Biochemist: The target is gluconokinase from Alphaproteobacteria: MLQIPVRLFILMGVTASGKSTYAAMLADRMDATYIDADDYHPPANIGKMAAGIPLTDADRWPWLDALATQMIIPSGLVFISCSALRRCYREYLTSRAGMPLHFIYLDADRLLIAARMAARDGHFMPLHLIDSQFAALEVPDGHEAASHIDINASKHAVIDRILAAITPLI

The starting nanobody, numbered sequentially along its chain, is: EVQLQESGGGLVQAGGSLRLSCAASGSIRGIDLLGWYRQAPGKQREVVAVITSKGNALYVDSVKGRFTISRDNAKNTVYLQMNSLKPEDTAVYYCNVEDFRRKIWNEWGKGTLVTVSS

Modelled complex:
């Protein structure tokens, strides 16, 4: 049975899981395009994020629409960093892509996320922000086109894990 | 890049203590995040303890009150004092550093085996 090649990959996960870092490393290694989904937030969302105000679903739909438009424009492989925490967001992006879209879920320990956020701010991260991220996370199930990647390894080992998971799809 | 070498593992009876050391090849002063992880046979590597540049320590619930992470910046070494050891603490223990300002990401040691016998 012929498999339609996948060229669009979204690295997803909670804040501070390494989405942008790993997406950029993959794009560099494979001579591919890197897209940061955060570059496509409308100005109202940027204002909310700067003020520490959580985005609603209504805030996110125009953002995901803009991302979906942009992610298909480059030729070749595309690696995208996008939280994509809810299944409905992933389903929307997949529908709008009109071609195979594969998610790479970066599986991160809650303790590690808390520690990373505390180190960046110099103070303990507000627990409700971390809790809201994990509460919003709907881990991709076996019916979704997604790979689960344990990130408790060196950055190159994580990259190798991702490549092992996605190479059969390319 | 920072190279890391763990030591201090070994066989110990339940209820005993061990002190793990992780020697860094460079300065750990001001490093954002130093951590200890472990990987039991057949399981994924999990975080055990983390200490920030400001000295704040975080622990997984199963080791709170028994394990203490510390750093000695002068010796470029991070420690894990493990007390009241249990057989379920048996694992390979890895130290880890992260520092976003120095572009040090997910640097890991090769691990040291701790075996706790009942």
């Amino acid at each position: 049975m012929l498999q339609i090649p996948v060229r669009l990959f979204i690295l997803m996960g909670v804040t501070a899981s390494g989405k942008s870092t790993y997406a950029a490393m993959l794009a560099d290694r494979m001579d591919a395009t890197y897209i940061d989904a955060d570059d496509y937030h409308p100005p109202a969302n940027i204002g909310k994020m700067a003020a520490g105000i959580p985005l609603t679903d209504a805030d996110r739909w125009p953002w995901l629409d803009a991302l979906a438009t942009q992610m298909i424009i480059p030729s070749g492989l595309v690696f995208i960093s996008c939280s994509a925490l809810r299944r409905c967001y992933r389903e929307y992006l997949t529908s709008r892509a009109g071609m195979p879209l594969h998610f790479i879920y970066l599986d991160a320990d809650r303790l590690l996320i808390a520690a990373r956020m505390a180190a960046r701010d110099g103070h303990f991260m507000p627990l409700h922000l971390i809790d809201s991220q994990f509460a919003a996370l709907e881990v991709p199930d076996g019916h979704e086109a997604a790979s689960h990647i344990d990130i408790n390894a060196s950055k190159h080992a994580v990259i190798d894990r991702i490549l092992a998971a996605i190479t059969p799809l390319i | 890049e920072v190279q890391l070498q763990e030591s201090g593992g070994g066989l110990v009876q339940a209820g005993g203590s061990l002190r793990l050391s992780c020697a860094a090849s460079g300065s750990i002063r001001g490093i954002d995040l130093l951590g200890w992880y472990r990987q039991a046979p057949g399981k994924q590597r999990e975080v055990v303890a983390v200490i920030t540049s400001k000295g704040n320590a975080l622990y997984v619930d199963s080791v709170k009150g028994r394990f203490t992470i510390s750093r000695d910046n002068a010796k470029n070494t991070v420690y894990l004092q493990m007390n009241s050891l249990k057989p379920e603490d048996t694992a390979v223990y890895y130290c880890n550093v992260e520092d976003f300002r120095r572009k040090i990401w997910n640097e890991w040691g090769k691990g040291t085996l701790v075996t706790v016998s009942s």

Structural biologist: All the structures and binding changes here are computed predictions, not measurements.

Biochemist: Does L58F/F100L in the binder compromise recognition of the target?

Structural biologist: No, predicted recognition improves, and this becomes the baseline. In CDR2, F58 keeps leucine's contacts with target helix residues L111, A114 and A115 and adds A118, so the ring may cover that nonpolar surface better. In CDR3, L100 still rests against target R116. Binder I104 gains target G18, T21 and Y22, while binder W105 and N106 give up contacts. Neither mutation can be credited alone.

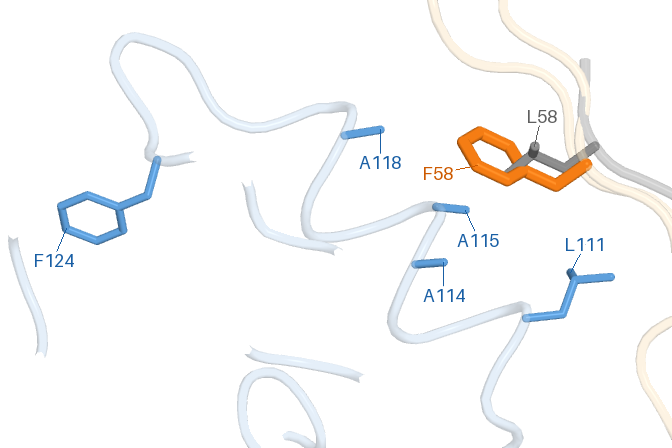
L58F, with the old side chain gray, the new one orange, and target L111, A114, A115 and A118 blue. Only one of the repeated predictions is pictured each time, with dashes for its possible hydrogen bonds; only those that persist from model to model count as bonds in the text.

Biochemist: Does L33V/N106G make the association less stable?

Structural biologist: Yes, it is predicted to be far less stable. In CDR1, the smaller V33 still meets target A115 and R116. Glycine at 106 loses asparagine's hydrogen bonds to the target backbone at A153 and K155, and may also loosen CDR3.

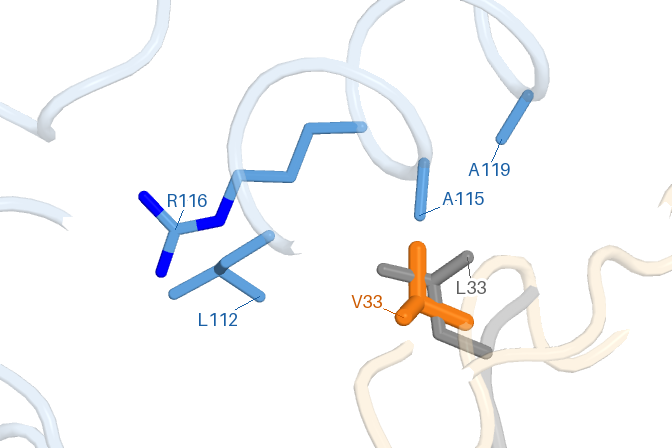
L33V beside target L112, A115, R116 and A119.

Biochemist: Where does E98D/I104S land relative to the baseline?

Structural biologist: Below it, in the predictions. The shorter D98 preserves the salt bridge to target R116, but serine gives up isoleucine's packing against target G18, T21 and Y22. Binder V47 also loses a backbone hydrogen bond to target D109. Either loss could contribute.

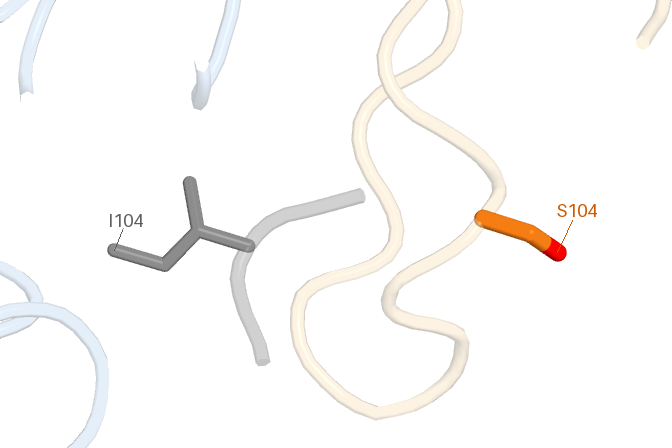
I104S, with the old binder laid onto the new pose and no target residue near enough to draw.

Biochemist: What is the expected binding outcome of D32T/L33V?

Structural biologist: Likely much impaired. Binder D32 only grazed target A119, whereas L33 sat against target A115 and R116. The variant cannot be placed reliably, so its contacts are unknown. L33V recurring in a large loss casts suspicion on it without isolating it.

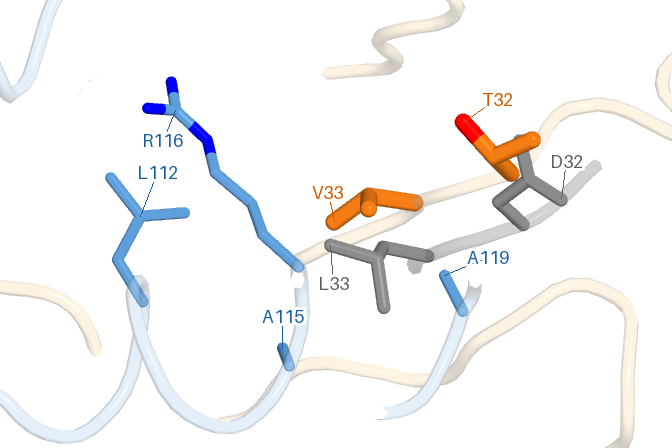
D32T/L33V near target L112, A115, R116 and A119.

Biochemist: What is the net effect of E98Y/I104D on binding?

Structural biologist: A large predicted loss. Tyrosine removes the charge that paired with target R116, and aspartate puts a charge where isoleucine packed against target G18, T21 and Y22. Both seem costly, though there is no trustworthy pose to check.

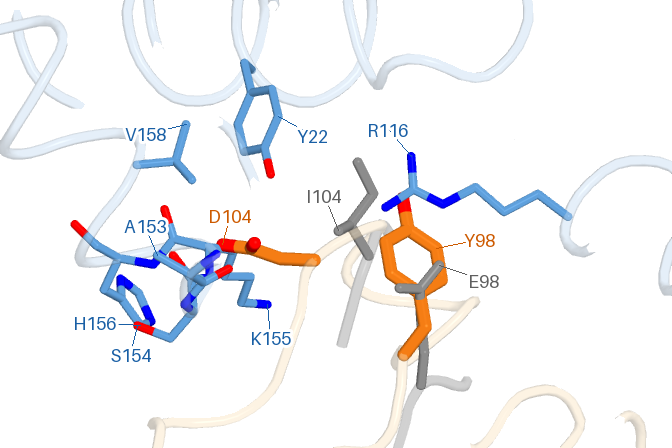
E98Y/I104D laid onto the earlier design's pose, with target Y22, R116 and K155.

Biochemist: Does D32S/L33Y compromise recognition?

Structural biologist: Yes, predicted recognition suffers badly. No dependable binding arrangement emerges. Since binder D32 was peripheral, my tentative inference is that bulky tyrosine fits poorly in leucine's place against target A115 and R116.

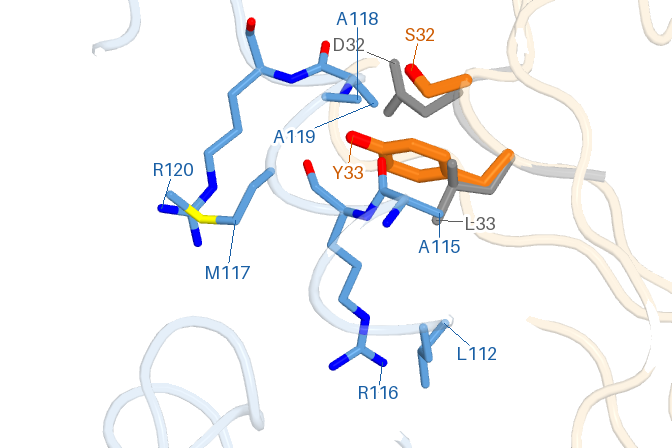
D32S/L33Y laid onto the earlier design's pose, with target L112, A115, R116 and A119.

Biochemist: Does R102P/N106D make the association less stable?

Structural biologist: No, the modelled association becomes more stable, and both mutations join the baseline. Proline gives up only arginine's glancing contact with target K155. D106 trades the hydrogen bond to target A153 for packing on S154 and keeps the bond to K155's backbone. Binder I104 gains a backbone hydrogen bond to that lysine while leaving target G18 and Y22. Aspartate accepts backbone hydrogen bonds well, and proline may stiffen the loop, but their contributions cannot be separated.

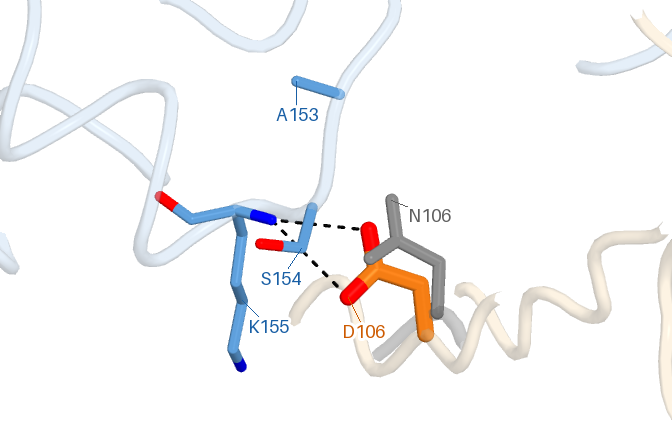
N106D beside target A153, S154 and K155.

Biochemist: Where does K54R/D106E land against that baseline?

Structural biologist: Below it in predicted binding. Binder K54 lay against target G122, whereas arginine only brushes target A118 and A119. E106 still bonds to the backbone of target K155, but binder I104 loses its own bond to that residue. The longer acid may nudge the loop out of position.

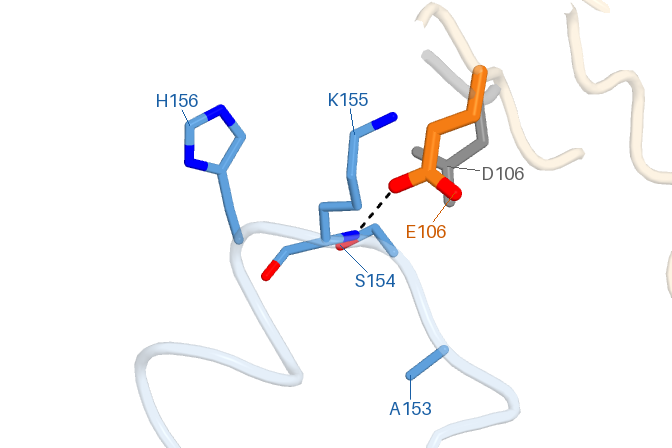
D106E beside target A153, S154, K155 and H156.

Biochemist: What binding outcome should we expect from L33F/I104S?

Structural biologist: Likely impaired. F33 keeps target A115 but exchanges R116 and A119 for L112, suggesting that the ring sits differently on the helix. S104 touches target K155 but loses the backbone bond to it and the packing on T21. A new salt bridge from binder E98 to target K155 apparently does not compensate.

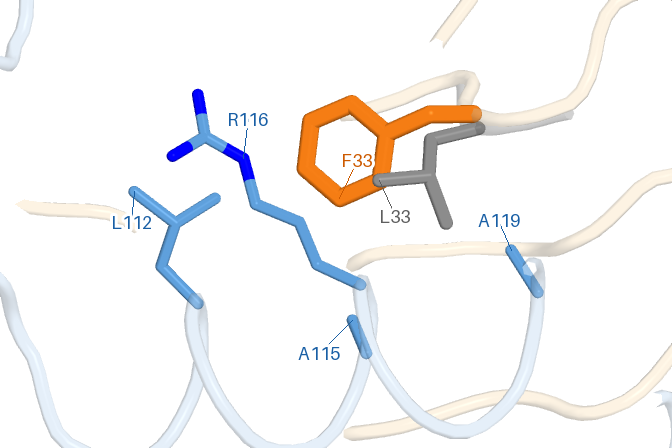
L33F among target L112, A115, R116 and A119.

Biochemist: What is the net effect of Y59L/W105Y?

Structural biologist: Essentially none is predicted, so the baseline stays. Before and after, binder position 59 only skims target L111, and position 105 skims target K155. Such marginal contacts probably explain the tolerance.

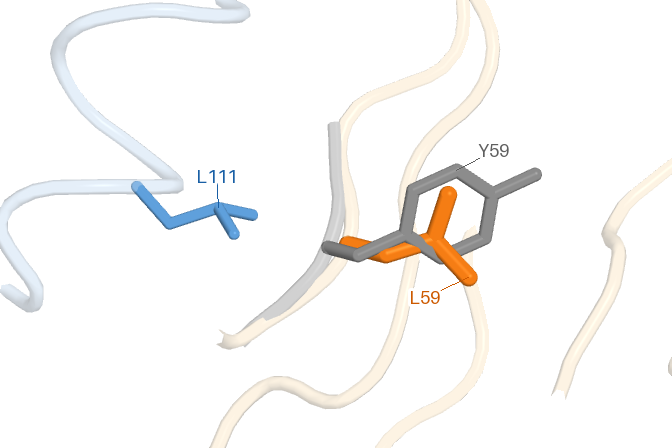
Y59L near target L111.

Biochemist: Does K54G/D106E compromise recognition?

Structural biologist: Yes, predicted recognition is compromised. Glycine loses lysine's contact with target G122. E106 keeps its hydrogen bond, but again the backbone bond from binder I104 to target K155 disappears. That repetition points toward glutamate, although both designs carrying it also replace binder K54.

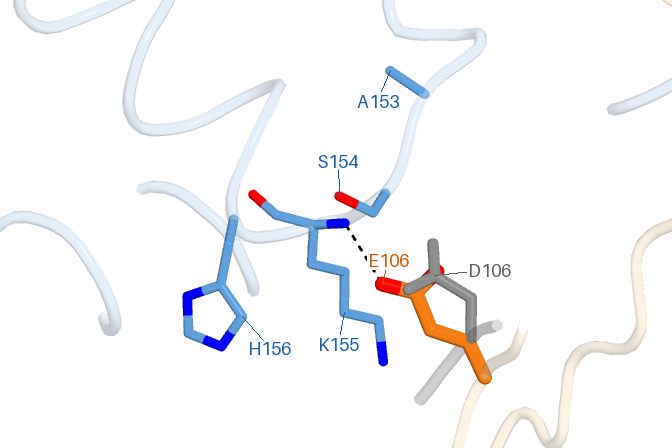
D106E with target A153, S154, K155 and H156.

Biochemist: Does L100I/D106S make the association less stable?

Structural biologist: Yes, computed stability falls. I100 extends beyond target R116 to A119 and R120, and binder W108 gains a hydrogen bond to the backbone of target A153. However, serine loses aspartate's packing on target S154 and its bond to K155, which may outweigh those additions.

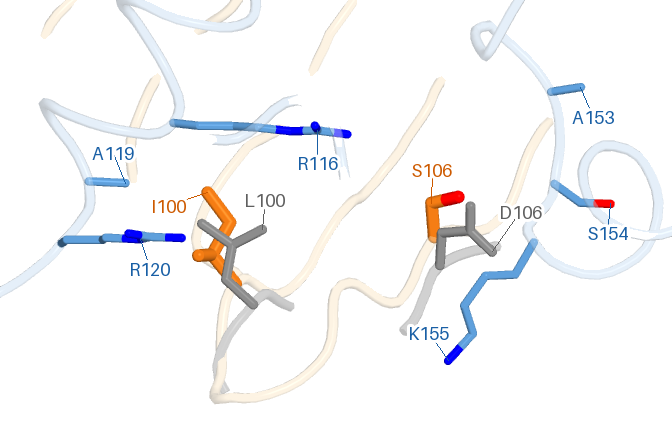
L100I/D106S with target R116, A119, R120, S154 and K155.

Biochemist: Where does F58V/D106Q land?

Structural biologist: Far below the baseline, by prediction. Valine keeps target L111 and picks up F124, but leaves A114, A115 and A118. Binder V50 also loses target L111. Q106 retains the bond to target K155's backbone, without the charge or the packing on S154. Both patches are plausibly weakened.

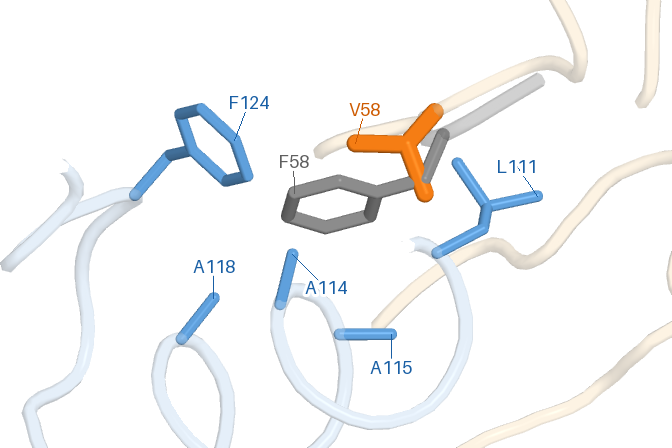
F58V with target L111, A114, A115, A118 and F124.

Biochemist: What is the expected outcome of L33E/E98Y?

Structural biologist: Binding is likely severely impaired. Y98 loses the salt bridge to target R116. E33 forms one instead, but abandons leucine's packing on target A115 and A119, and the pose shifts. Relocating the acid seems a poor substitute for having both the nonpolar contact and the original charge pair.

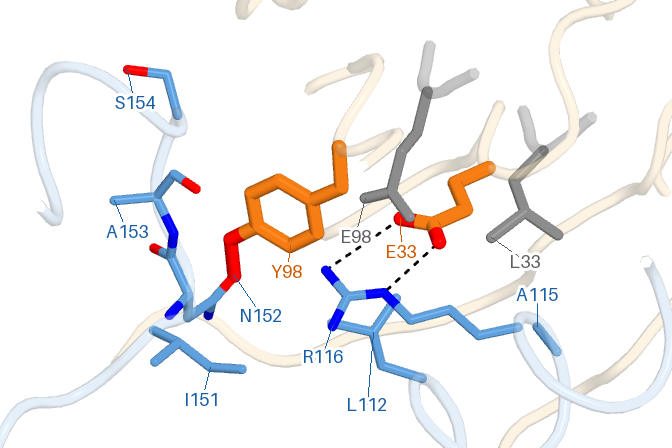
L33E/E98Y with target A115, R116, A153 and S154.

Biochemist: What is the net effect of L33Y/I104Y?

Structural biologist: A large loss in predicted binding. Y33 keeps target R116 but swaps A115 and A119 for L112, and binder V50 loses target L111. Y104 preserves the packing on target T21 and the backbone bond to K155, so position 33 looks the likelier cause.

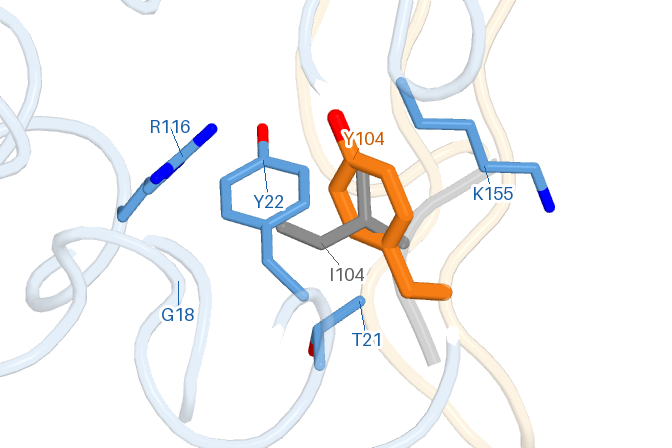
I104Y with target G18, T21, Y22 and K155.

Biochemist: Does F58Y/L100D compromise recognition?

Structural biologist: No, predicted recognition is about the same, and the baseline is kept. Tyrosine retains phenylalanine's contacts and adds target M125. D100 lets go of target R116. At target K155, binder E98 gains a salt bridge while binder I104 loses its backbone bond. These changes may be minor or may cancel.

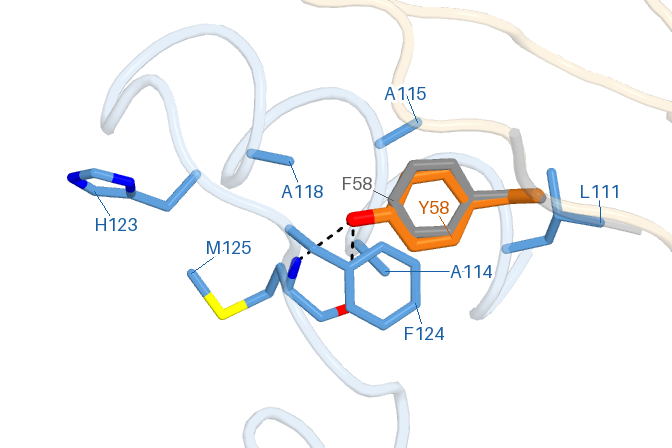
F58Y with target L111, A114, A115, A118 and M125.

Biochemist: Does F58S/I104V make the association less stable?

Structural biologist: Yes, it is modelled as less stable. Small, polar serine reaches only target L111, leaving the alanines that the ring covered. V104 keeps the backbone bond to target K155 but no longer reaches T21. Reduced nonpolar packing is a reasonable explanation.

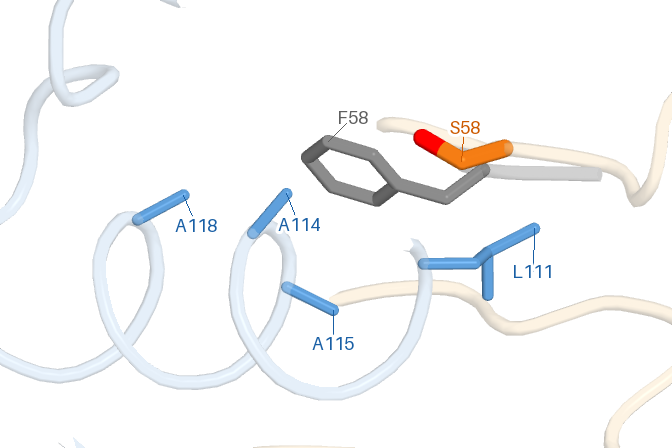
F58S with target L111, A114, A115 and A118.

Biochemist: Where does F58I/W105Y land?

Structural biologist: Below the baseline in predicted binding. Isoleucine holds target L111, A114 and A115 but misses A118, as the original leucine did. Binder position 105 still only grazes target K155. Because W105Y appeared earlier in a neutral design, losing the ring at 58 is the more probable cause.

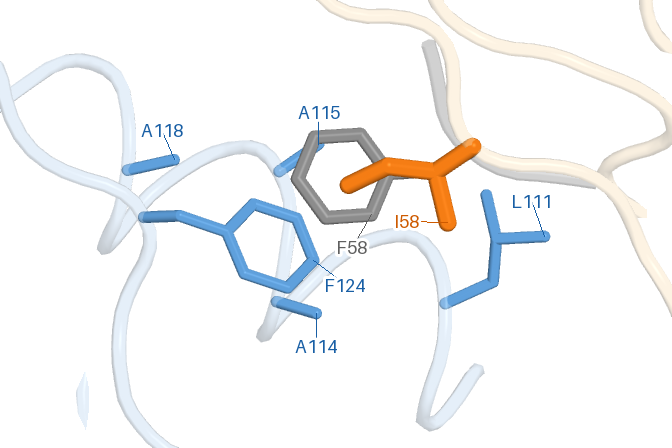
F58I with target L111, A114, A115 and A118.

Biochemist: Which design is best overall?

Structural biologist: The one carrying L58F/F100L/R102P/N106D, predicted to bind far better than the start, with a confidently modelled interface: EVQLQESGGGLVQAGGSLRLSCAASGSIRGIDLLGWYRQAPGKQREVVAVITSKGNAFYVDSVKGRFTISRDNAKNTVYLQMNSLKPEDTAVYYCNVEDLRPKIWDEWGKGTLVTVSS

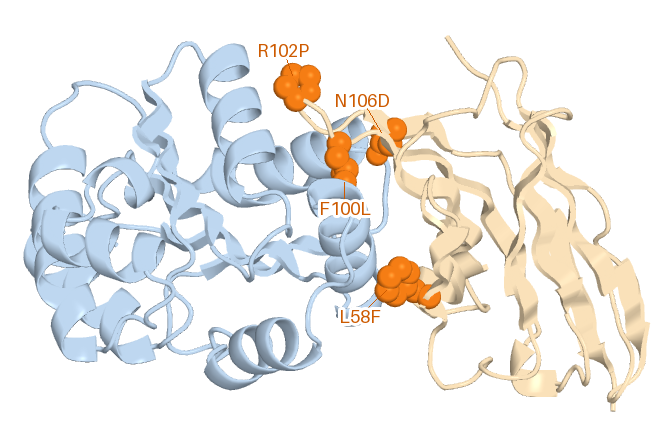
The final complex, with the target pale blue, the binder pale orange, and side chains that differ from the start as orange spheres.

Biochemist: So what does this target want from a binder?

Structural biologist: Mutations came in pairs, so individual preferences are inferences. Against the target helix spanning L111 to A119, the predictions favor leucine at binder position 33 and an aromatic ring at 58, either phenylalanine or perhaps tyrosine. They favor glutamate at 98 to pair with target R116. Beside target S154 and K155, they favor a short acid, aspartate, at 106, with isoleucine at 104 reaching target T21 and bonding through its backbone to K155. Proline at 102 may support that loop.

Binder K54 contacts target G122 and seems worth keeping. The binder's framework also contributes, with Y37, R45 and W108 around target N152 and V47 against target D109 and L111, though these were never varied. Binder positions 59 and 105, and possibly 100, appear more forgiving.

The predictions argue against valine, aromatics or an acid at 33, nonaromatic residues at 58, tyrosine at 98, small polar residues at 104, and lengthening or neutralizing the acid at 106. They favor preserving the helix packing, the salt bridge and the backbone hydrogen bonds together over collecting extra contacts elsewhere.